# Shaping a nanobody against an ABM domain-containing protein

The target is an ABM domain-containing protein from the Terrabacteria group, possibly one domain of a longer chain. Its binding site is mostly helical, mixing hydrophobic and charged residues, with a short loop alongside.

Target sequence: MNKDKKMTHTSMAYFSCKEGMGEVLLPAVLEGLTETRAFEGNLSIHTFVDQDNSDRIILWEQWATRENYEAYLHWRVETGMIEGLTPFLTEPPQFTHLEPKD

Starting nanobody: EVQLLESGGGEVQPGGSLRLSCAASGFTDGDIVESWYRQAPGKQREWVSTIYDDGSTSYAESVKGRFTISRDNAKNTLYLQMSSLRAEDTAVYYCAKVTRGGRKGGGFFNLTLYWGQGTLVTVKP

Co-folded model of the target and the binder:
């Protein structure tokens, strides 16, 4: 039985923007999701903004495998994601790998 | 070549006023936002105010009611009118501009954040 072929992978990304920069960054994030949704193994991605803090952007993602997500993330890092984000953020972006509990 | 050039800084007494200017050159139309930030000695650069392409504005709580951001599109110049100045407003003030950057394909982070050189505002104790 190849257990890893059947598992989906849930991840979240958190961008803590400098004050006043969340609304600036958000359209660029949304525009970039076209490439995310086309990447091998992406099943879905949804963008949220904290209702009480428009400088907190949250991405909630489903991928066919964790390896698919890690390859996508590696590709984003290699193509300049961290350098592009850093000027707009108060801290490094957070990427998490989530285990479903229900 | 793109440039942001701040001016208007100087020494002022508490309660006084200054107007800062930031002349932009070499940029194409389509700015997303323009902002003022400031950095006091030994502190991190902090946000002061932003004006968006649609003309809306926002301010840090510490400057609300005392500072006004505005833009003269004909002169391609950003302004910060400062009044009721306090010693804690002493800082180097920087203008910042965000444009859609030169990355091909409109990729995930094709924004570019530009900074000026800064202009010093000193409010005497």
């Amino acid at each position: 039985m190849n257990k890893d072929k059947k598992m989906t992978h849930t991840s979240m990304a958190y961008f803590s923007c400098k004050e006043g920069m969340g609304e600036v960054l958000l359209p660029a994030v949304l525009e970039g999701l076209t490439e995310t949704r086309a990447f091998e193994g992406n099943l879905s991605i949804h963008t949220f903004v904290d209702q009480d803090n428009s400088d907190r952007i949250i991405l909630w993602e489903q991928w066919a495998t964790r390896e698919n997500y890690e390859a996508y993330l590696h590709w984003r890092v290699e193509t300049g994601m961290i350098e592009g984000l850093t000027p707009f953020l108060t801290e490094p972006p957070q990427f998490t790998h989530l285990e479903p509990k229900d | 070549e793109v440039q942001l050039l701040e001016s208007g800084g100087g020494e002022v007494q508490p309660g006084g006023s200054l107007r800062l200017s930031c002349a932009a050159s070499g940029f194409t139309d389509g700015d997303i936002v323009e902002s003022w930030y400031r950095q006091a000695p030994g502190k991190q650069r902090e946000w002061v105010s932003t004006i968006y392409d649609d003309g809306s504005t926002s301010y840090a709580e510490s400057v609300k009611g005392r500072f006004t951001i505005s833009r003269d599109n004909a002169k391609n110049t950003l302004y910060l009118q400062m009044s009721s100045l306090r010693a804690e407003d002493t800082a180097v003030y920087y203008c910042a501009k965000v444009t859609r950057g030169g990355r091909k394909g409109g990729g995930f982070f094709n924004l570019t954040l530009y900074w000026g050189q800064g202009t010093l505002v000193t409010v005497k104790p």

Structures and binding outcomes here are all computed, and none of these nanobodies has been made or assayed. Numbering is sequential along each chain, rather than by an antibody scheme. Each step mutates the reference, meaning the best nanobody so far.

## Step 1: V98W

Val98, in the binder's CDR3 loop, rests against target Val24 and Phe88. What does the much larger side chain of V98W do?

Result: Predicted binding is far weaker, and no reliable pose emerges. Tryptophan probably overfills a space that suits valine.

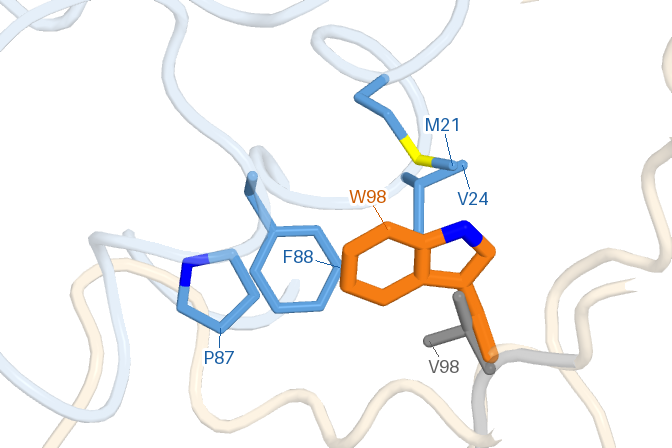
V98W on the reference pose near target Met21, Val24, Pro87 and Phe88, with the old side chain gray, the new one orange and target residues blue. These views use one predicted model apiece and draw its polar contacts as dashes; the text counts only contacts that most of the models share.

## Step 2: R103G

CDR3's Arg103 only grazes target Thr79. Does removing its side chain with R103G matter?

Result: Predicted binding is essentially unchanged, so the reference stays. Gly103 makes no lasting contact, while framework Trp47 gains a backbone hydrogen bond to target Glu19. The arginine seems to contribute little here.

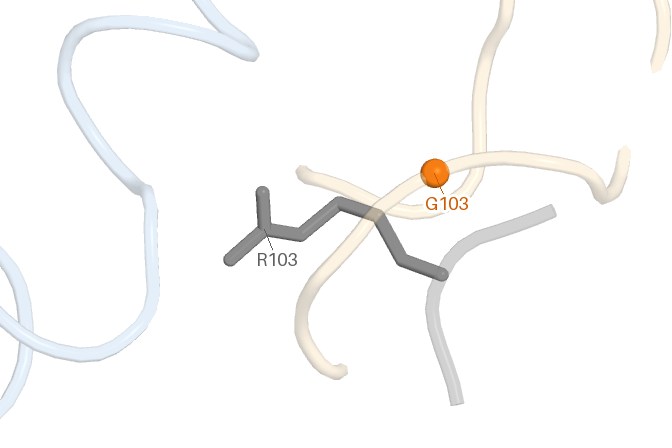
R103G, with no target residue near enough to draw.

## Step 3: F108L

Phe108 in CDR3 lies against target Phe15, Val29, Gly32, Arg76 and Met81. How does F108L, smaller but still hydrophobic, fare?

Result: The mutation weakens predicted binding and leaves the pose uncertain. Leucine may lack the shape to cover the ring's patch.

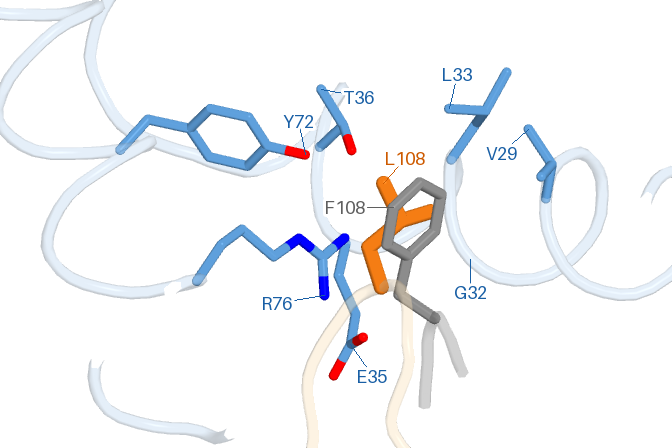
F108L near target Val29, Gly32, Leu33 and Arg76.

## Step 4: D31N, F108P, F109G

Next to binder Phe108, Phe109 touches target Leu25, Met81, Gly84 and Leu85, while CDR1's Asp31 has no stable contact. What happens when D31N, F108P and F109G remove a charge and both rings?

Result: Predicted binding is stronger, and this becomes the reference. In a shifted pose, Pro108 settles against target Leu25, Ala28, Val29, Met81 and Leu85, partly replacing Phe109. Gly109 merely brushes the surface, and Asn31 finds no partner. Binder Trp47 gains a backbone hydrogen bond to target Glu19, and binder Lys104 meets target Thr79.

Rigid proline beside flexible glycine may turn the loop snugly against the helices, though no single mutation can take the credit.

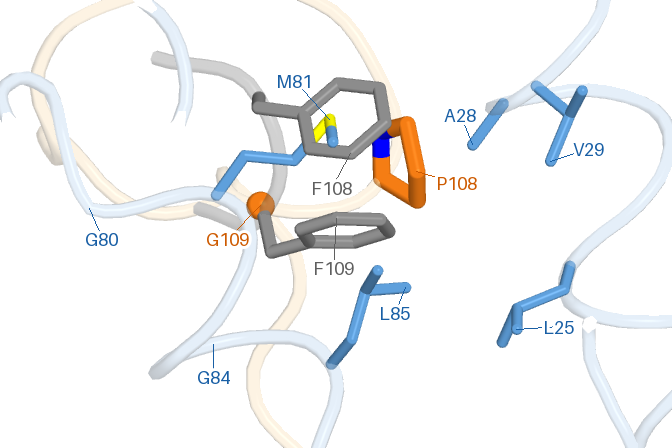
F108P and F109G near target Leu25, Ala28, Val29, Met81 and Leu85.

## Step 5: R103Q, K104L, G107L

In CDR3, Arg103 now has no steady partner, Lys104 touches target Thr79, and Gly107 skims target Ala28, Gly32 and Glu35. What comes of R103Q, K104L and G107L together?

Result: Weaker binding is predicted. Neither Gln103 nor Leu104 holds a contact. The pose shifts as Leu107 reaches target Leu25, Met81, Gly84, Leu85 and Phe88, while binder Pro108 trades target Val29, Met81 and Leu85 for Gly32. Leucine may be displacing the proline.

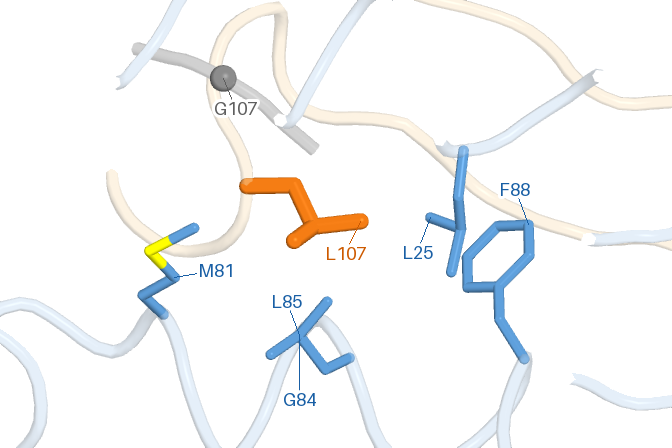
G107L near target Leu25, Met81, Gly84, Leu85 and Phe88.

## Step 6: P108A

Binder Pro108 sits among target Leu25, Ala28, Val29, Met81 and Leu85. What follows when P108A swaps its ring for a methyl group?

Result: Predicted binding weakens. Alanine keeps only target Leu85, and binder Lys104 leaves target Thr79. The ring probably supplies both nonpolar surface and backbone restraint.

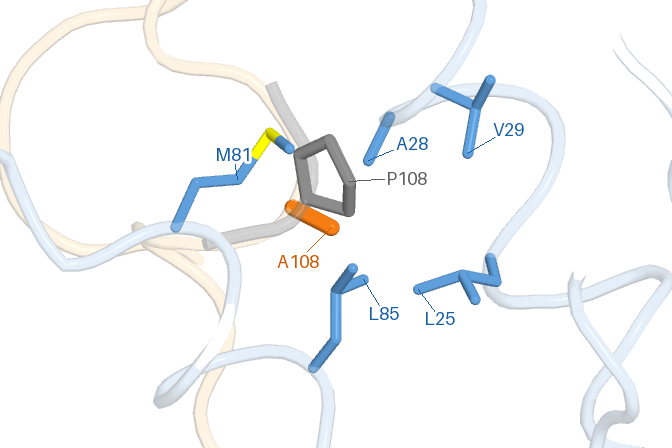
P108A near target Leu25, Ala28, Val29, Met81 and Leu85.

## Step 7: G106F, G109E, L113D

In CDR3, Gly106 makes backbone hydrogen bonds to target Glu35 and Arg76. Gly109 brushes target Gly80, Met81 and Gly84, and Leu113 covers target Met21, Pro87 and Phe88. How do G106F, G109E and L113D fare?

Result: Binding is predicted to be much weaker, with no dependable pose. Burying aspartate's charge in a hydrophobic patch is a plausible cause, but replacing either glycine could also distort the loop.

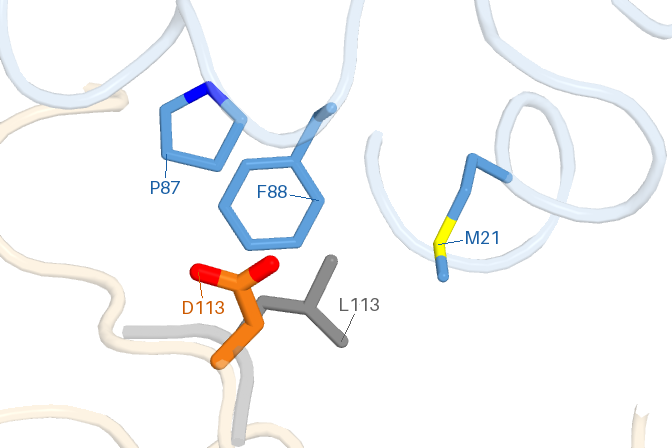
L113D on the reference pose near target Met21, Pro87 and Phe88.

## Step 8: R100K, R103E, L113V

CDR3's Arg100 forms a salt bridge with target Glu31, its Arg103 is unpaired, and its Leu113 covers that same hydrophobic patch. What do R100K, R103E and L113V do?

Result: Predicted binding is far weaker, and the pose is unresolved. Lysine may pair less well, valine may fall short, or the new glutamate may repel the target's acidic residues. This step cannot separate them.

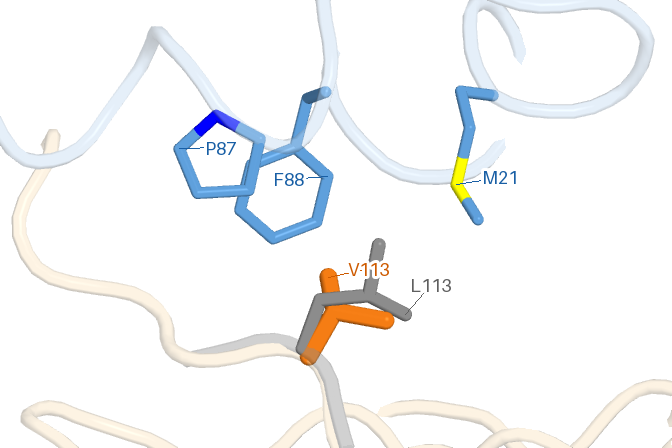
L113V on the reference pose near target Met21, Pro87 and Phe88.

## Step 9: L111I

Leu111 in CDR3 contacts target Ala28 and Phe88. Does L111I, which only moves a branch, make a difference?

Result: Much weaker binding is predicted, without a trustworthy pose. Branching next to the backbone may spoil a close fit or alter the loop's shape.

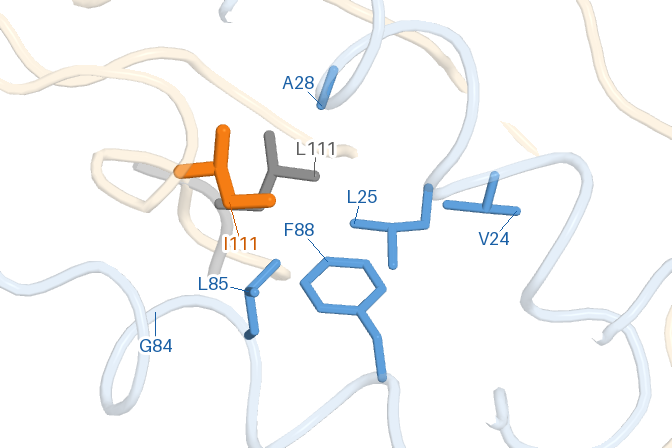
L111I near target Val24, Leu25, Ala28 and Phe88.

## Step 10: P108K

Binder Pro108 still touches target Leu25, Ala28, Val29, Met81 and Leu85. What about the long, charged side chain of P108K?

Result: Predicted binding becomes far weaker, and no pose is convincing. These nonpolar neighbors probably cannot compensate for a buried charge, and proline's restraint is gone too.

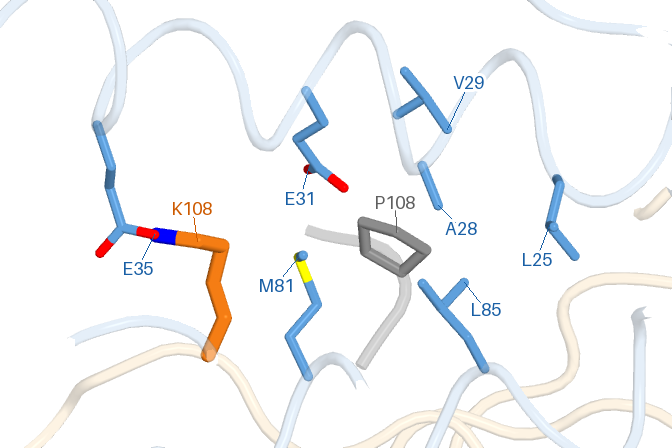
P108K on the reference pose near target Leu25, Ala28, Val29, Met81 and Leu85.

## Step 11: S58K

In CDR2, Ser58 hydrogen-bonds to target Glu23. How does S58K change things?

Result: The mutation strengthens predicted binding and joins the reference. Lys58 lies along target Glu23 and forms a salt bridge with it, the likely source of the gain. In CDR3, Leu111 adds target Leu25, Lys104 loses target Thr79, and Arg103 approaches the similarly charged target Arg76.

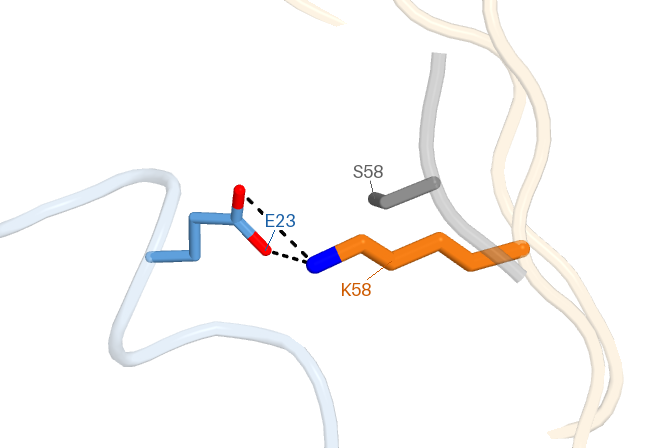
S58K beside target Glu23.

## Step 12: P108W

Binder Pro108 occupies the hydrophobic patch around target Val29 and Met81. What does P108W achieve with a broad aromatic side chain?

Result: Predicted binding is weaker. Trp108 reaches target Phe15, Val29, Gly32, Leu33, Arg76 and Met81, and hydrogen-bonds to Val29's backbone. However, the pose moves, and framework Tyr37 and Trp47 lose their hydrogen bonds to target Glu19. Accommodating tryptophan apparently costs more than it returns.

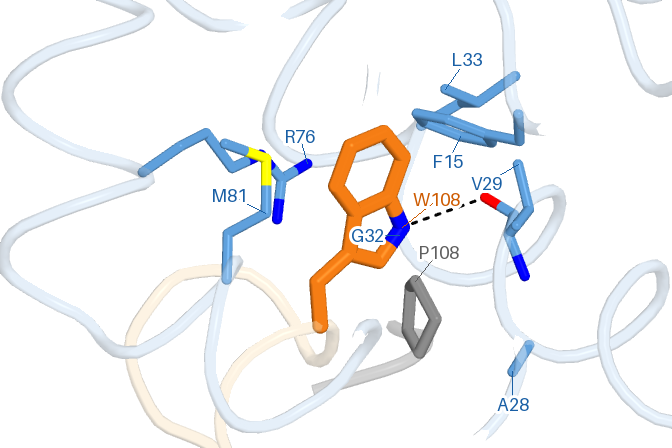
P108W near target Phe15, Val29, Gly32, Leu33, Arg76 and Met81.

## Step 13: P108T

Threonine is close in size to binder Pro108, which nestles between target Leu25, Val29 and Leu85. How does P108T compare?

Result: It makes predicted binding much weaker and leaves the pose in doubt. Size alone seems insufficient, since threonine brings a polar hydroxyl and lacks the ring.

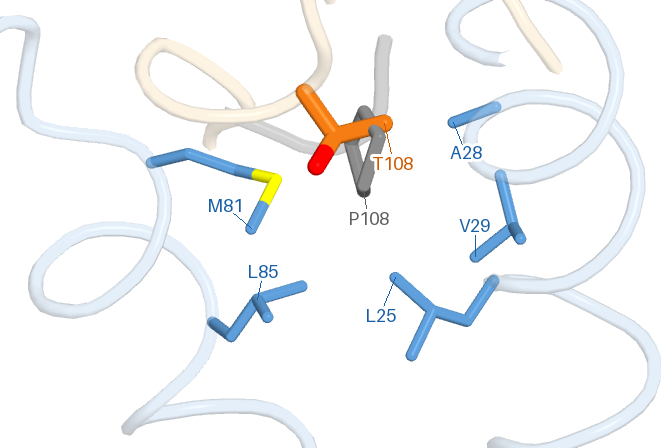
P108T near target Leu25, Ala28, Val29, Met81 and Leu85.

## Step 14: G107Y

Binder Gly107 lightly touches target Ala28 and Gly32. What happens when G107Y adds a ring?

Result: Predicted binding weakens. Tyr107 meets target Gly32, Arg76 and Met81, but binder Pro108 loses Met81, and binder Arg103 loses a salt bridge to target Glu35. Tyrosine seems to compete with its neighbors.

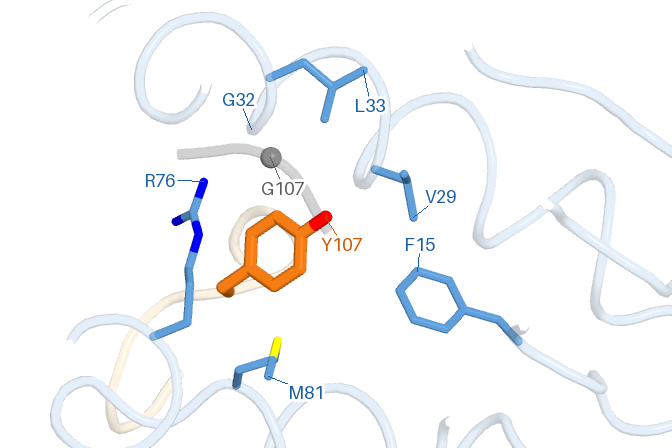
G107Y near target Gly32, Arg76 and Met81.

## Step 15: V33A

Val33 in CDR1 leans on target Val24. What is the effect of trimming it with V33A?

Result: Stronger binding is predicted, making this the reference. Ala33 keeps the contact, and CDR2's Tyr52 now reaches target Val24 too. The smaller side chain probably makes room for it.

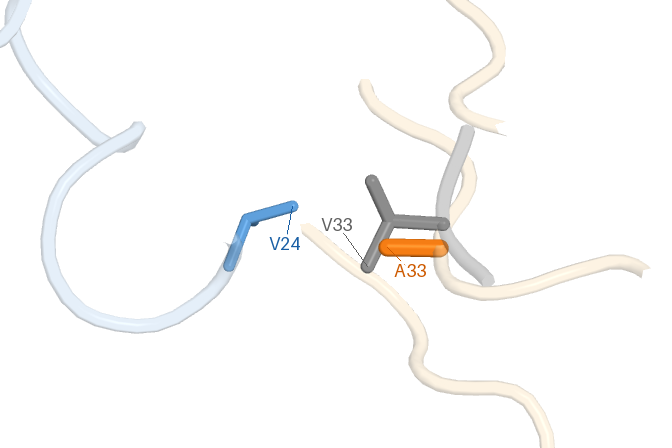
V33A beside target Val24.

## Step 16: G107W

Binder Gly107 still only skims target Ala28 and Gly32. How does G107W fare?

Result: Predicted binding is weaker. Trp107 contacts target Phe15, Val29, Gly32, Leu33, Leu59, Arg76 and Met81, and hydrogen-bonds to Val29's backbone. Yet binder Pro108 again loses target Met81, suggesting that bulk here disturbs the proline's fit.

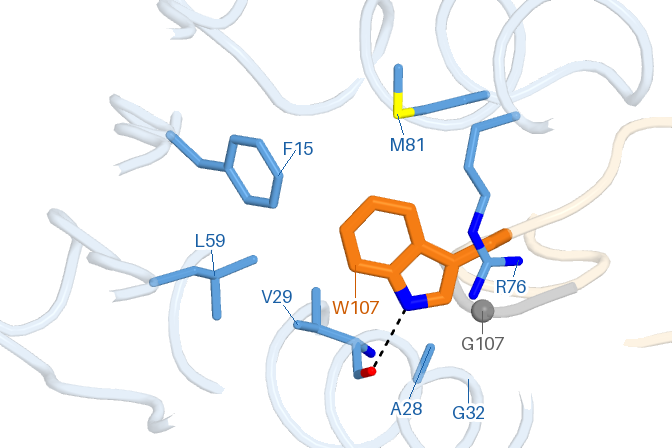
G107W near target Phe15, Val29, Gly32, Leu59, Arg76 and Met81.

## What this target wants

The best design carries D31N, V33A, S58K, F108P and F109G. Its modelled interface is confident, and its predicted binding is much stronger than the starting nanobody's.

Final nanobody: EVQLLESGGGEVQPGGSLRLSCAASGFTDGNIAESWYRQAPGKQREWVSTIYDDGSTKYAESVKGRFTISRDNAKNTLYLQMSSLRAEDTAVYYCAKVTRGGRKGGGPGNLTLYWGQGTLVTVKP

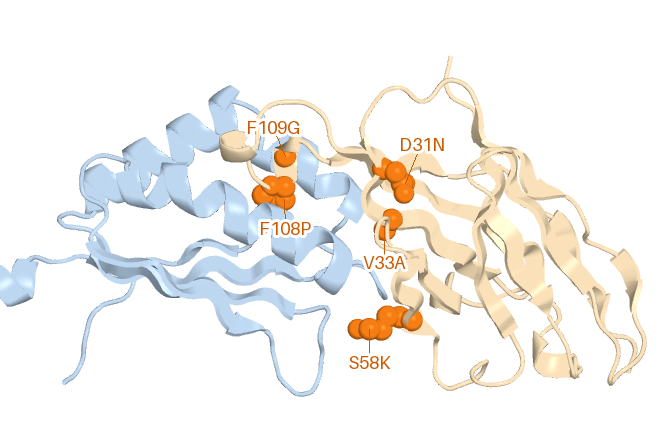
The final complex, with the target pale blue, the binder pale orange and side chains that differ from the start as orange spheres.

The predictions favor a closely fitted hydrophobic CDR3. Pro108, flanked by glycines, covers the patch around target Leu25 and Met81, while binder Val98, Leu111 and Leu113 gather around target Phe88. A small residue at binder position 33 appears to let Tyr52 share target Val24.

The target's charged residues are met by polar partners. Binder Lys58 and Arg100 pair with target Glu23 and Glu31, framework Tyr37 and Trp47 hydrogen-bond to target Glu19, and binder Gly105's backbone meets target Arg76.

In the binder, the predictions disfavor bulk at 98 or 107, isoleucine at 111, and every replacement tried for Pro108. Changing Arg100, Gly106, Gly109 or Leu113 also looks risky, though these were changed only in combination. Extra contacts tend not to pay when they unseat an existing fit.